# Tuning a minibinder against a DUF3261 protein, mutation by mutation

A phenylalanine sits on one strand of our target, offering its ring to any binder that settles there. Around it lie a tyrosine, a proline, some valines and a few glutamates. The target is a DUF3261 domain-containing protein from Oceanispirochaeta sp. M1, possibly just one domain of it.

Target sequence: MFSCTSVKKTDDEIKPVVYITDDIQLELPDLELLDENLEMQQIIDGRYKDKTYTMPAYLLLNRQEISIVVFTALGNTVYELYYSGGEVKSSGLSSVVISNPLYMIADLQFCYYPEDSLKEIMDDAGIRMEVQTLEGGWTRQFFADDDLIIEIKRVNNILEYTNYLRDYSYRIEEYPV

The starting design is a 63-residue minibinder that faces the site with four strands.

Starting sequence: MDEMERKAEEFKKEAEKNGSTVTESIHKRGNRITILLQSSNGSILMLTKKGKKTYELLVPKKQ

The predicted pose of the binder on its target:
């Protein structure tokens, strides 16, 4: 299994980053902040600008890894994404549906990480996070300078994620195993 | 024939009866096997075997 196809582990701990806004860089949250084991089948209905698509998926999320396998609507194509040990790895047709795996990992973290941990991380980055309780669920709203950039709404087994800044969204039906 | 194979064959036979084609995708990770069956009529069957248990998610065709 030893193959150094990328830069050797620099000292440490160069953590993966995303730009939550064009100007604000965010390190992907540590897996140790998770206290639950989540494992579920999903039906993901995505939209990017004017294009829509449906992707059945299987998500595993715990303190050791975030793993998602996505099955594209055109059949035979399986896209796998792993985040473990500070590294993101992917395989499959990444350019067809998912253009940047780091952002997909971040989106999953914003959906599934504990509220208090996320709020601390966002406050440190200068992003205001507001949470509301709903009947059967909650909302999470993320603001940059009073502009709403990301909104996540969960009611029962439906999770809706919208990135207003980059004009995409997901509607996720969750089926826990 | 185990339960996962039986359910997959059932889905394929039902699709063939109705003139539909089925695409099959398989993914394995550790002790988990996932089979996705997608029918040309829009229906989807996802079967996941983890250990001795099989989990089934059936999405019927849209009208």

Every structure and every change in binding here is computed rather than measured. Mutations are always in the binder, and each mutant is built on the running best and compared with it.

## G30R

The binder's G30 sits in a loop with no lasting target contact. Assume G30R is introduced: is binding predicted to drop?

No, it's predicted to stay about level. The arginine finds no steady partner either, which probably explains the tie. The starting design remains the running best.

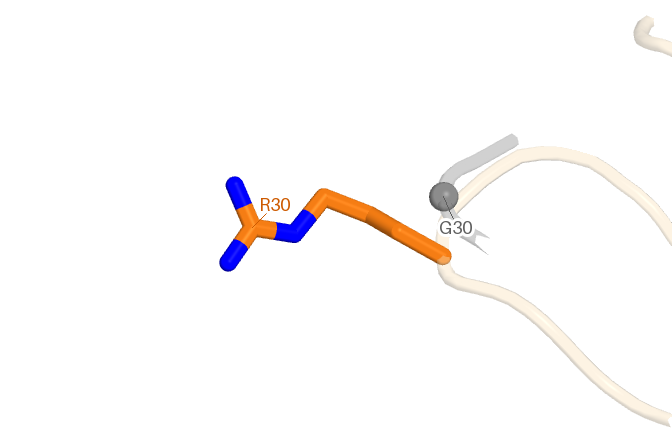
G30R has no target residue near enough to draw; in these close-ups the old side chain is gray, the new one orange and target residues blue. Each close-up shows one of several predicted models, with close polar atoms joined by dashes; the description keeps to bonds found in a majority of the models.

## I44W

I44, on the binder's third strand, rests against the target's P56. Is I44W worth pursuing?

Not for predicted binding, which is roughly unchanged. Tryptophan keeps P56 and reaches the target's T54 and A73, while the binder's H27 loses the target's F71. Gains and losses may cancel, and I44 stays.

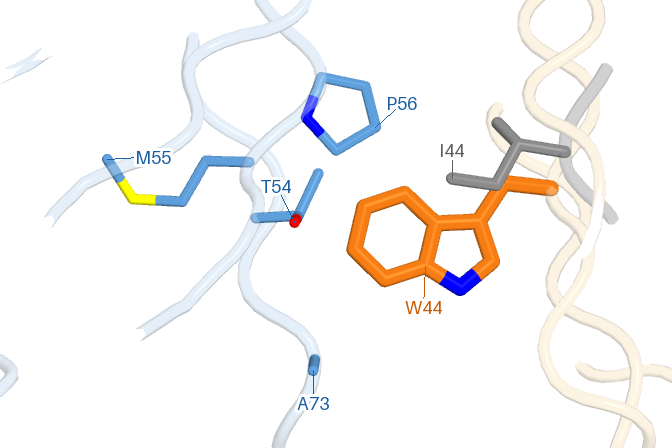
I44W beside the target's T54, M55, P56 and A73.

## H27L+R32N+K50M

The binder's H27, on strand one, touches the target's V69, F71 and V78 and hydrogen-bonds to E80. R32, on strand two, leans on the target's Y58, and K50, on strand three, forms a salt bridge with the target's E39. Could H27L+R32N+K50M cost the binder some grip?

Yes, the predicted grip loosens drastically, and no reliable binding arrangement emerges. Removing two positive charges near an acidic surface may hurt, but no single mutation can be blamed. All three are dropped.

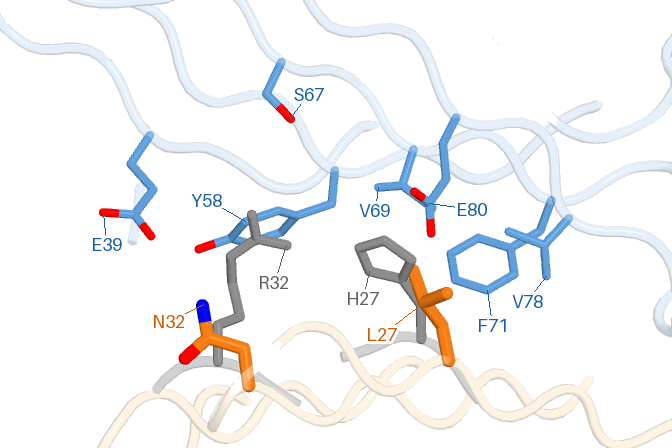
H27L and R32N with the target's E39, Y58, V69, F71, V78 and E80.

## T34I

T34, on the binder's second strand, touches the target's F71. Is T34I predicted to be better, worse or a tie?

Better. The binder shifts its pose, and I34 lies against the target's Y58. The binder's L36 reaches the target's V78 and R29 hydrogen-bonds to the target's S67, while T23 and S25 lose their hold on the target's N76. Isoleucine keeps threonine's strand-friendly branching without the hydroxyl, which plausibly suits this greasy patch. T34I joins the running best.

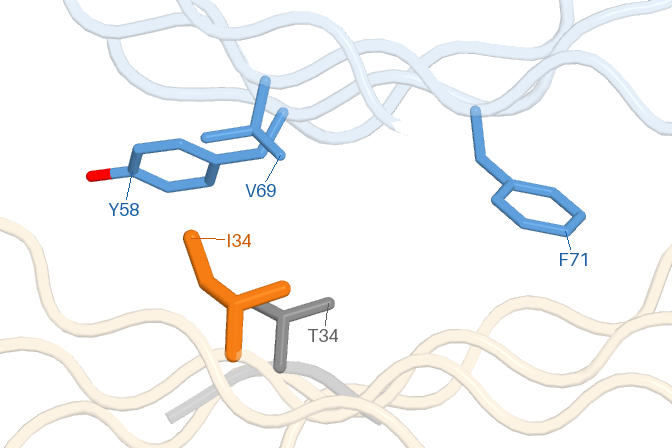
T34I among the target's Y58, V69 and F71.

## L36F

Further along that strand, the binder's L36 now touches the target's V78. Is L36F predicted to improve on the running best?

Yes, it's a predicted improvement. The ring spans the target's P56, V69, F71 and V78, apparently filling a hydrophobic space that leucine covers only in part. L36F is carried forward.

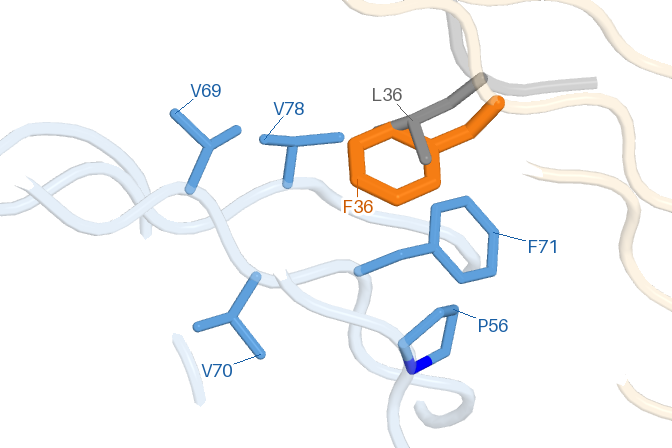
L36F with the target's P56, V69, F71 and V78.

## E56A

The binder's E56, on strand four, only grazes the target's Q41. With E56A in place, is binding predicted to fall?

No, it's predicted to hold about steady. Alanine is just as marginal a neighbor, so this side chain seems to contribute little. The running best is unchanged.

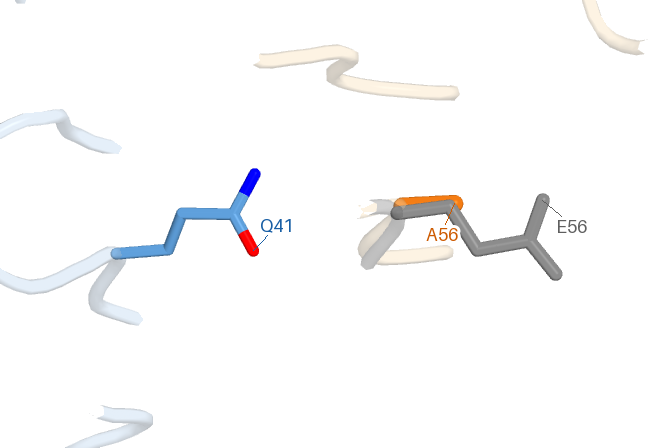
E56A near the target's Q41.

## H27L

In the running best, H27 touches the target's V78 and hydrogen-bonds to its E80. Is H27L alone worth pursuing?

Not for binding, where the prediction is roughly even. Leucine gives up the hydrogen bond but lies against the target's V69, V78 and E80, so hydrophobic contact may compensate. This casts some suspicion on R32N and K50M in the earlier triple, though that mutant had a different background. H27 stays.

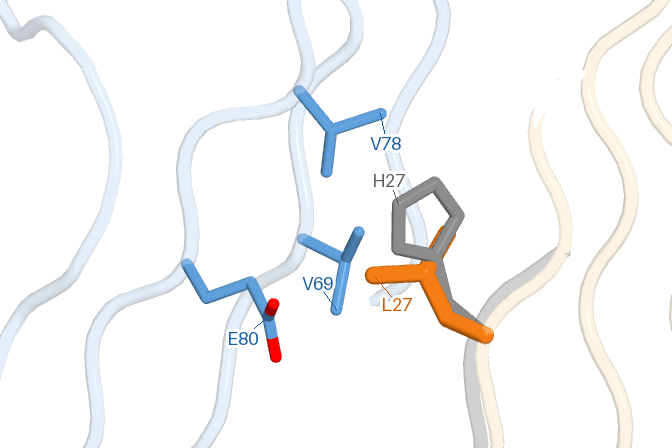
H27L beside the target's V69, V78 and E80.

## G30R+Q38A+T48V

The binder's G30 still has no steady partner. Q38, on strand two, touches the target's F71 and hydrogen-bonds to N76, while T48, on strand three, hydrogen-bonds to the target's Q41 and touches Y58. Could G30R+Q38A+T48V loosen the grip?

No, the predicted grip stays much as before. This time R30 forms a salt bridge with the target's E65. A38 keeps F71, and V48 touches Q41 and Y58, but both hydrogen bonds are gone. The changes may offset one another, and the set is not kept.

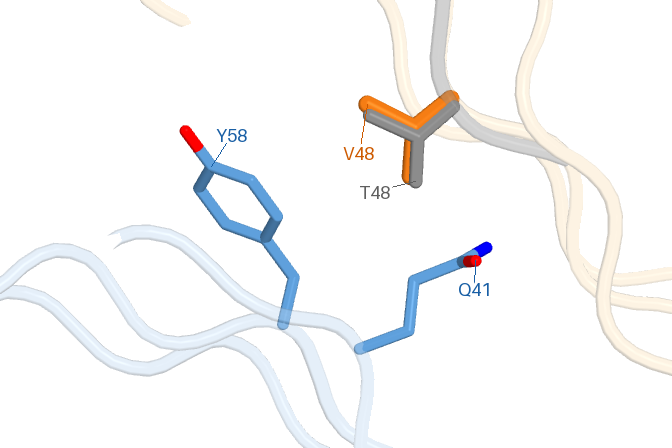
T48V with the target's Q41 and Y58.

## R29H

R29, on the binder's first strand, forms a salt bridge with the target's E80, hydrogen-bonds to S67 and touches V69. Where does R29H land: better, worse or tied?

It's a predicted tie. Histidine hydrogen-bonds to the target's E65, S67 and E80 and touches Y58. This polar corner seems to accept those bonds in place of a salt bridge. R29 stays.

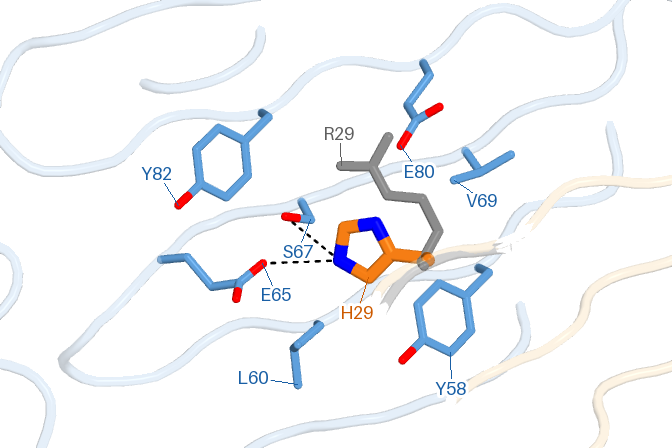
R29H among the target's Y58, E65, S67, V69 and E80.

## R29K+Q38A+E56A

As before, the binder's R29 engages the target's S67, V69 and E80, Q38 meets the target's F71 and N76, and E56 skims the target's Q41. Does R29K+Q38A+E56A beat the running best?

Yes, it's predicted to be a step forward. K29 forms salt bridges with both E65 and E80 and keeps the bond to S67. A38 still touches F71, and A56 remains peripheral. Elsewhere, the binder's S25 regains F71 and I34 adds V69.

Lysine seems well placed between the glutamates, but the gain belongs to the set. E56A ties alone, and neither of the others is tested singly. All three are carried forward.

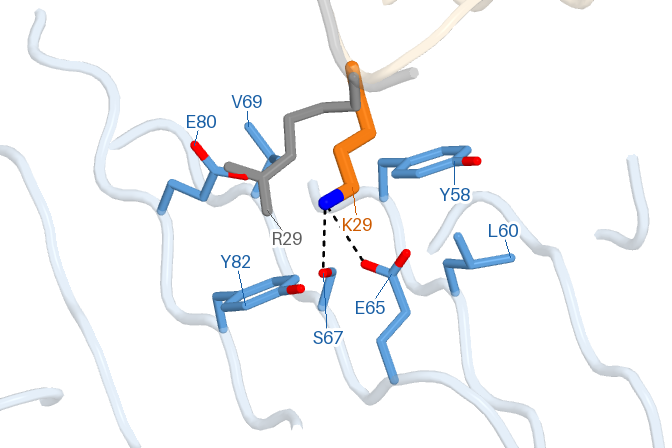
R29K with the target's E65, S67, V69 and E80.

## I34A

The binder's I34 now lies against the target's Y58 and V69. Suppose we make I34A: is binding predicted to drop?

Yes, it's predicted to drop steeply. Alanine hardly reaches Y58, and the binder's K29 loses its links to the target's E65 and S67, though R32 picks up E65. A methyl group probably leaves a gap and unsettles the neighboring contacts. I34 stays.

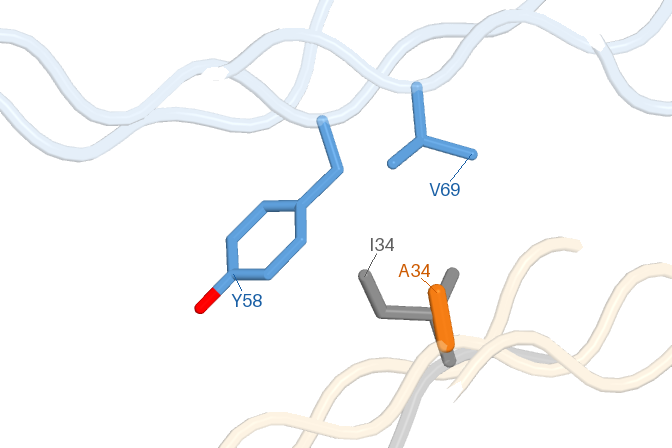
I34A beside the target's Y58 and V69.

## S25A

S25, on the binder's first strand, touches the target's F71. Is S25A worth taking further?

Not for predicted binding, which hardly moves. Alanine touches F71 too, suggesting that the hydroxyl is dispensable in this pose. S25 stays.

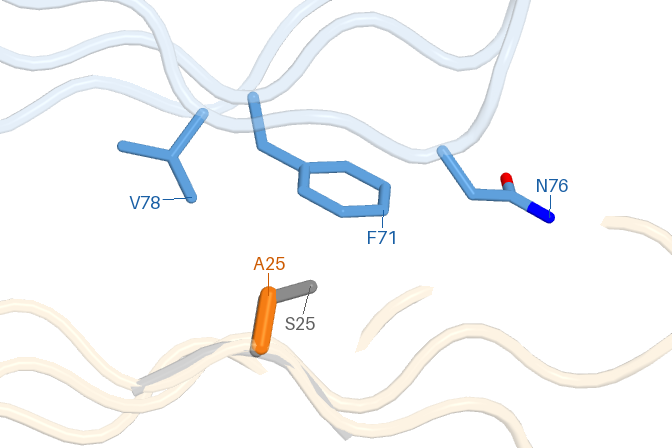
S25A near the target's F71, N76 and V78.

## H27N

The binder's H27 now rests on the target's V69, V78 and E80, with a hydrogen bond to the last. Could H27N weaken the hold?

Yes, the predicted hold is far weaker, and the mutant can't be placed on the target with confidence. Leucine's earlier tie suggests that this position needs enough surface to cover the valines more than it needs a hydrogen bond. Asparagine may be too small and polar for that. H27 stays.

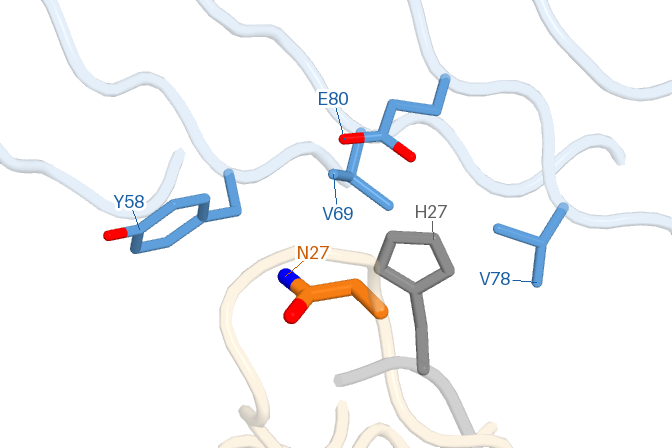
H27N, laid onto the earlier design's pose, with the target's Y58, V69, V78 and E80.

## T48L

The binder's T48 touches the target's Q41 and Y58 and hydrogen-bonds to Q41. Would you call T48L better, worse or a tie?

The prediction is a tie. Leucine keeps both neighbors and reaches the target's V177, but the hydrogen bond goes, as does one from the backbone of the binder's Y55 to Q41. Extra packing may just balance the lost bonds. T48 stays.

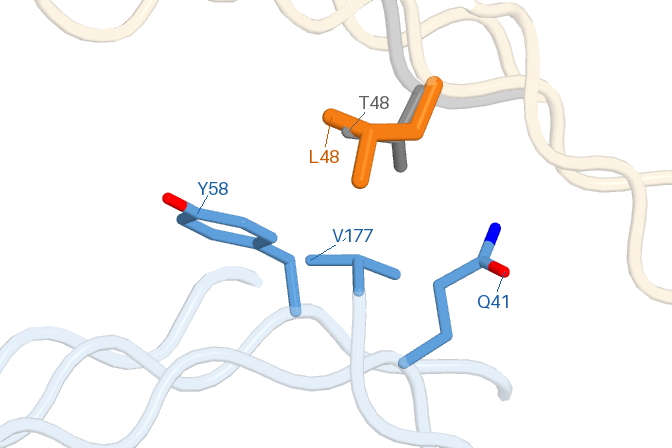
T48L with the target's Q41, Y58 and V177.

## L57F

L57, on the binder's fourth strand, nestles among the target's Q41, Q42, I43 and Y175. Is L57F an improvement on the running best?

No, it's predicted to be a large step backward. Of those partners, phenylalanine keeps only Y175, and the binder's I34 loses the target's V69. The rigid ring probably can't fit where leucine does. L57 stays.

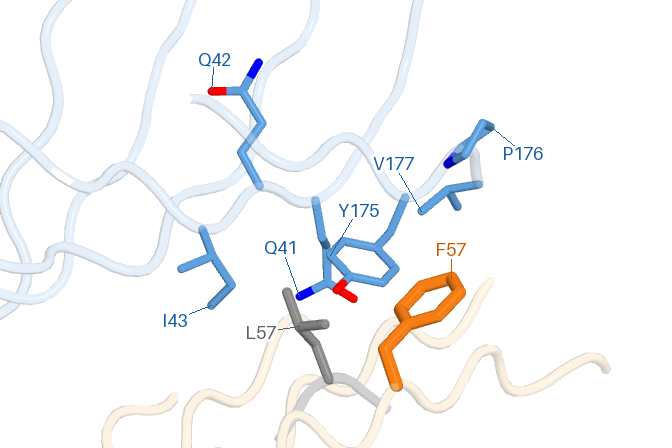
L57F among the target's Q41, Q42, I43 and Y175.

## L58F

Next door, the binder's L58 only brushes the target's I43. If L58F goes in, is binding predicted to suffer?

No, it's predicted to stay about the same. Phenylalanine scarcely meets I43 either. Side chains alternate faces along a strand, so this one likely points away from the site. L58 stays.

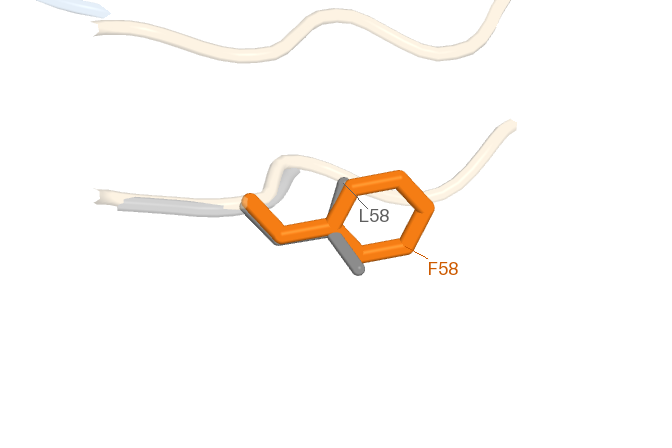
L58F, with no target residue near enough to draw.

## I34K

The binder's I34 still sits against the target's Y58 and V69. Is I34K worth pursuing?

No, it's predicted to bind worse. Lysine keeps Y58 but loses V69, and the binder's K29 loses its hydrogen bond to the target's S67. Its long stem may supply some of the packing alanine lacks, but a charged, unbranched side chain seems a poor match for this patch. I34 stays.

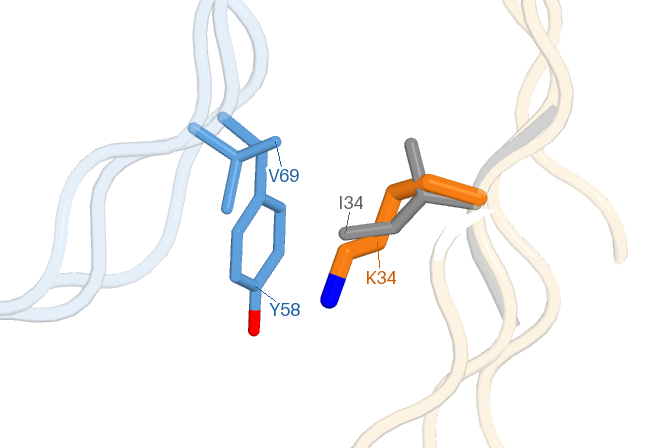
I34K beside the target's Y58 and V69.

## The final design

The overall best is R29K+T34I+L36F+Q38A+E56A. It is predicted to bind far better than the starting design, and its interface is modelled with confidence.

Final sequence: MDEMERKAEEFKKEAEKNGSTVTESIHKKGNRIIIFLASSNGSILMLTKKGKKTYALLVPKKQ

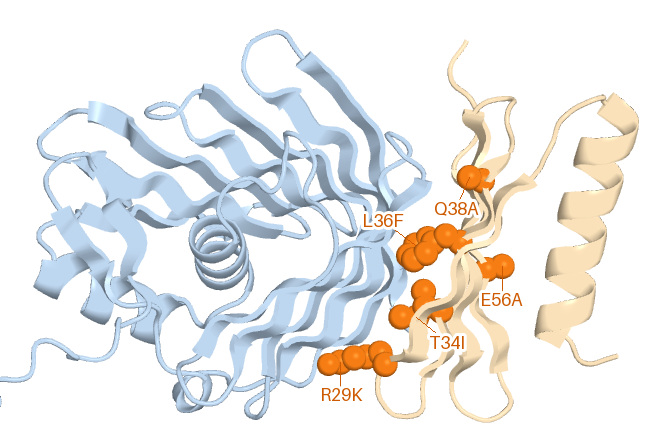
The final complex, with the target pale blue, the binder pale orange and the side chains that differ from the start as orange spheres.

## What this target wants

The predictions favor filling the hydrophobic patch formed by the target's P56, Y58, V69, F71 and V78. That means a branched, greasy isoleucine at binder position 34 and a phenylalanine at 36. Binder position 27 needs enough bulk to cover the valines, from histidine or leucine. At 57, leucine suits the niche by the target's Q41, I43 and Y175.

Around the edges, the predictions favor partners for the target's glutamates. In the final design, K29 pairs with the target's E65 and E80, while R32 and K50 pair with its E39, although none of these charges is tested in isolation from other changes except at 29, where histidine matches arginine. Binder positions 25, 30, 44, 48, 56 and 58 tolerate the substitutions tried, with no clear gain of their own.

The choices predicted to hurt are alanine or lysine at binder position 34, asparagine at 27, phenylalanine at 57, and the combination H27L+R32N+K50M.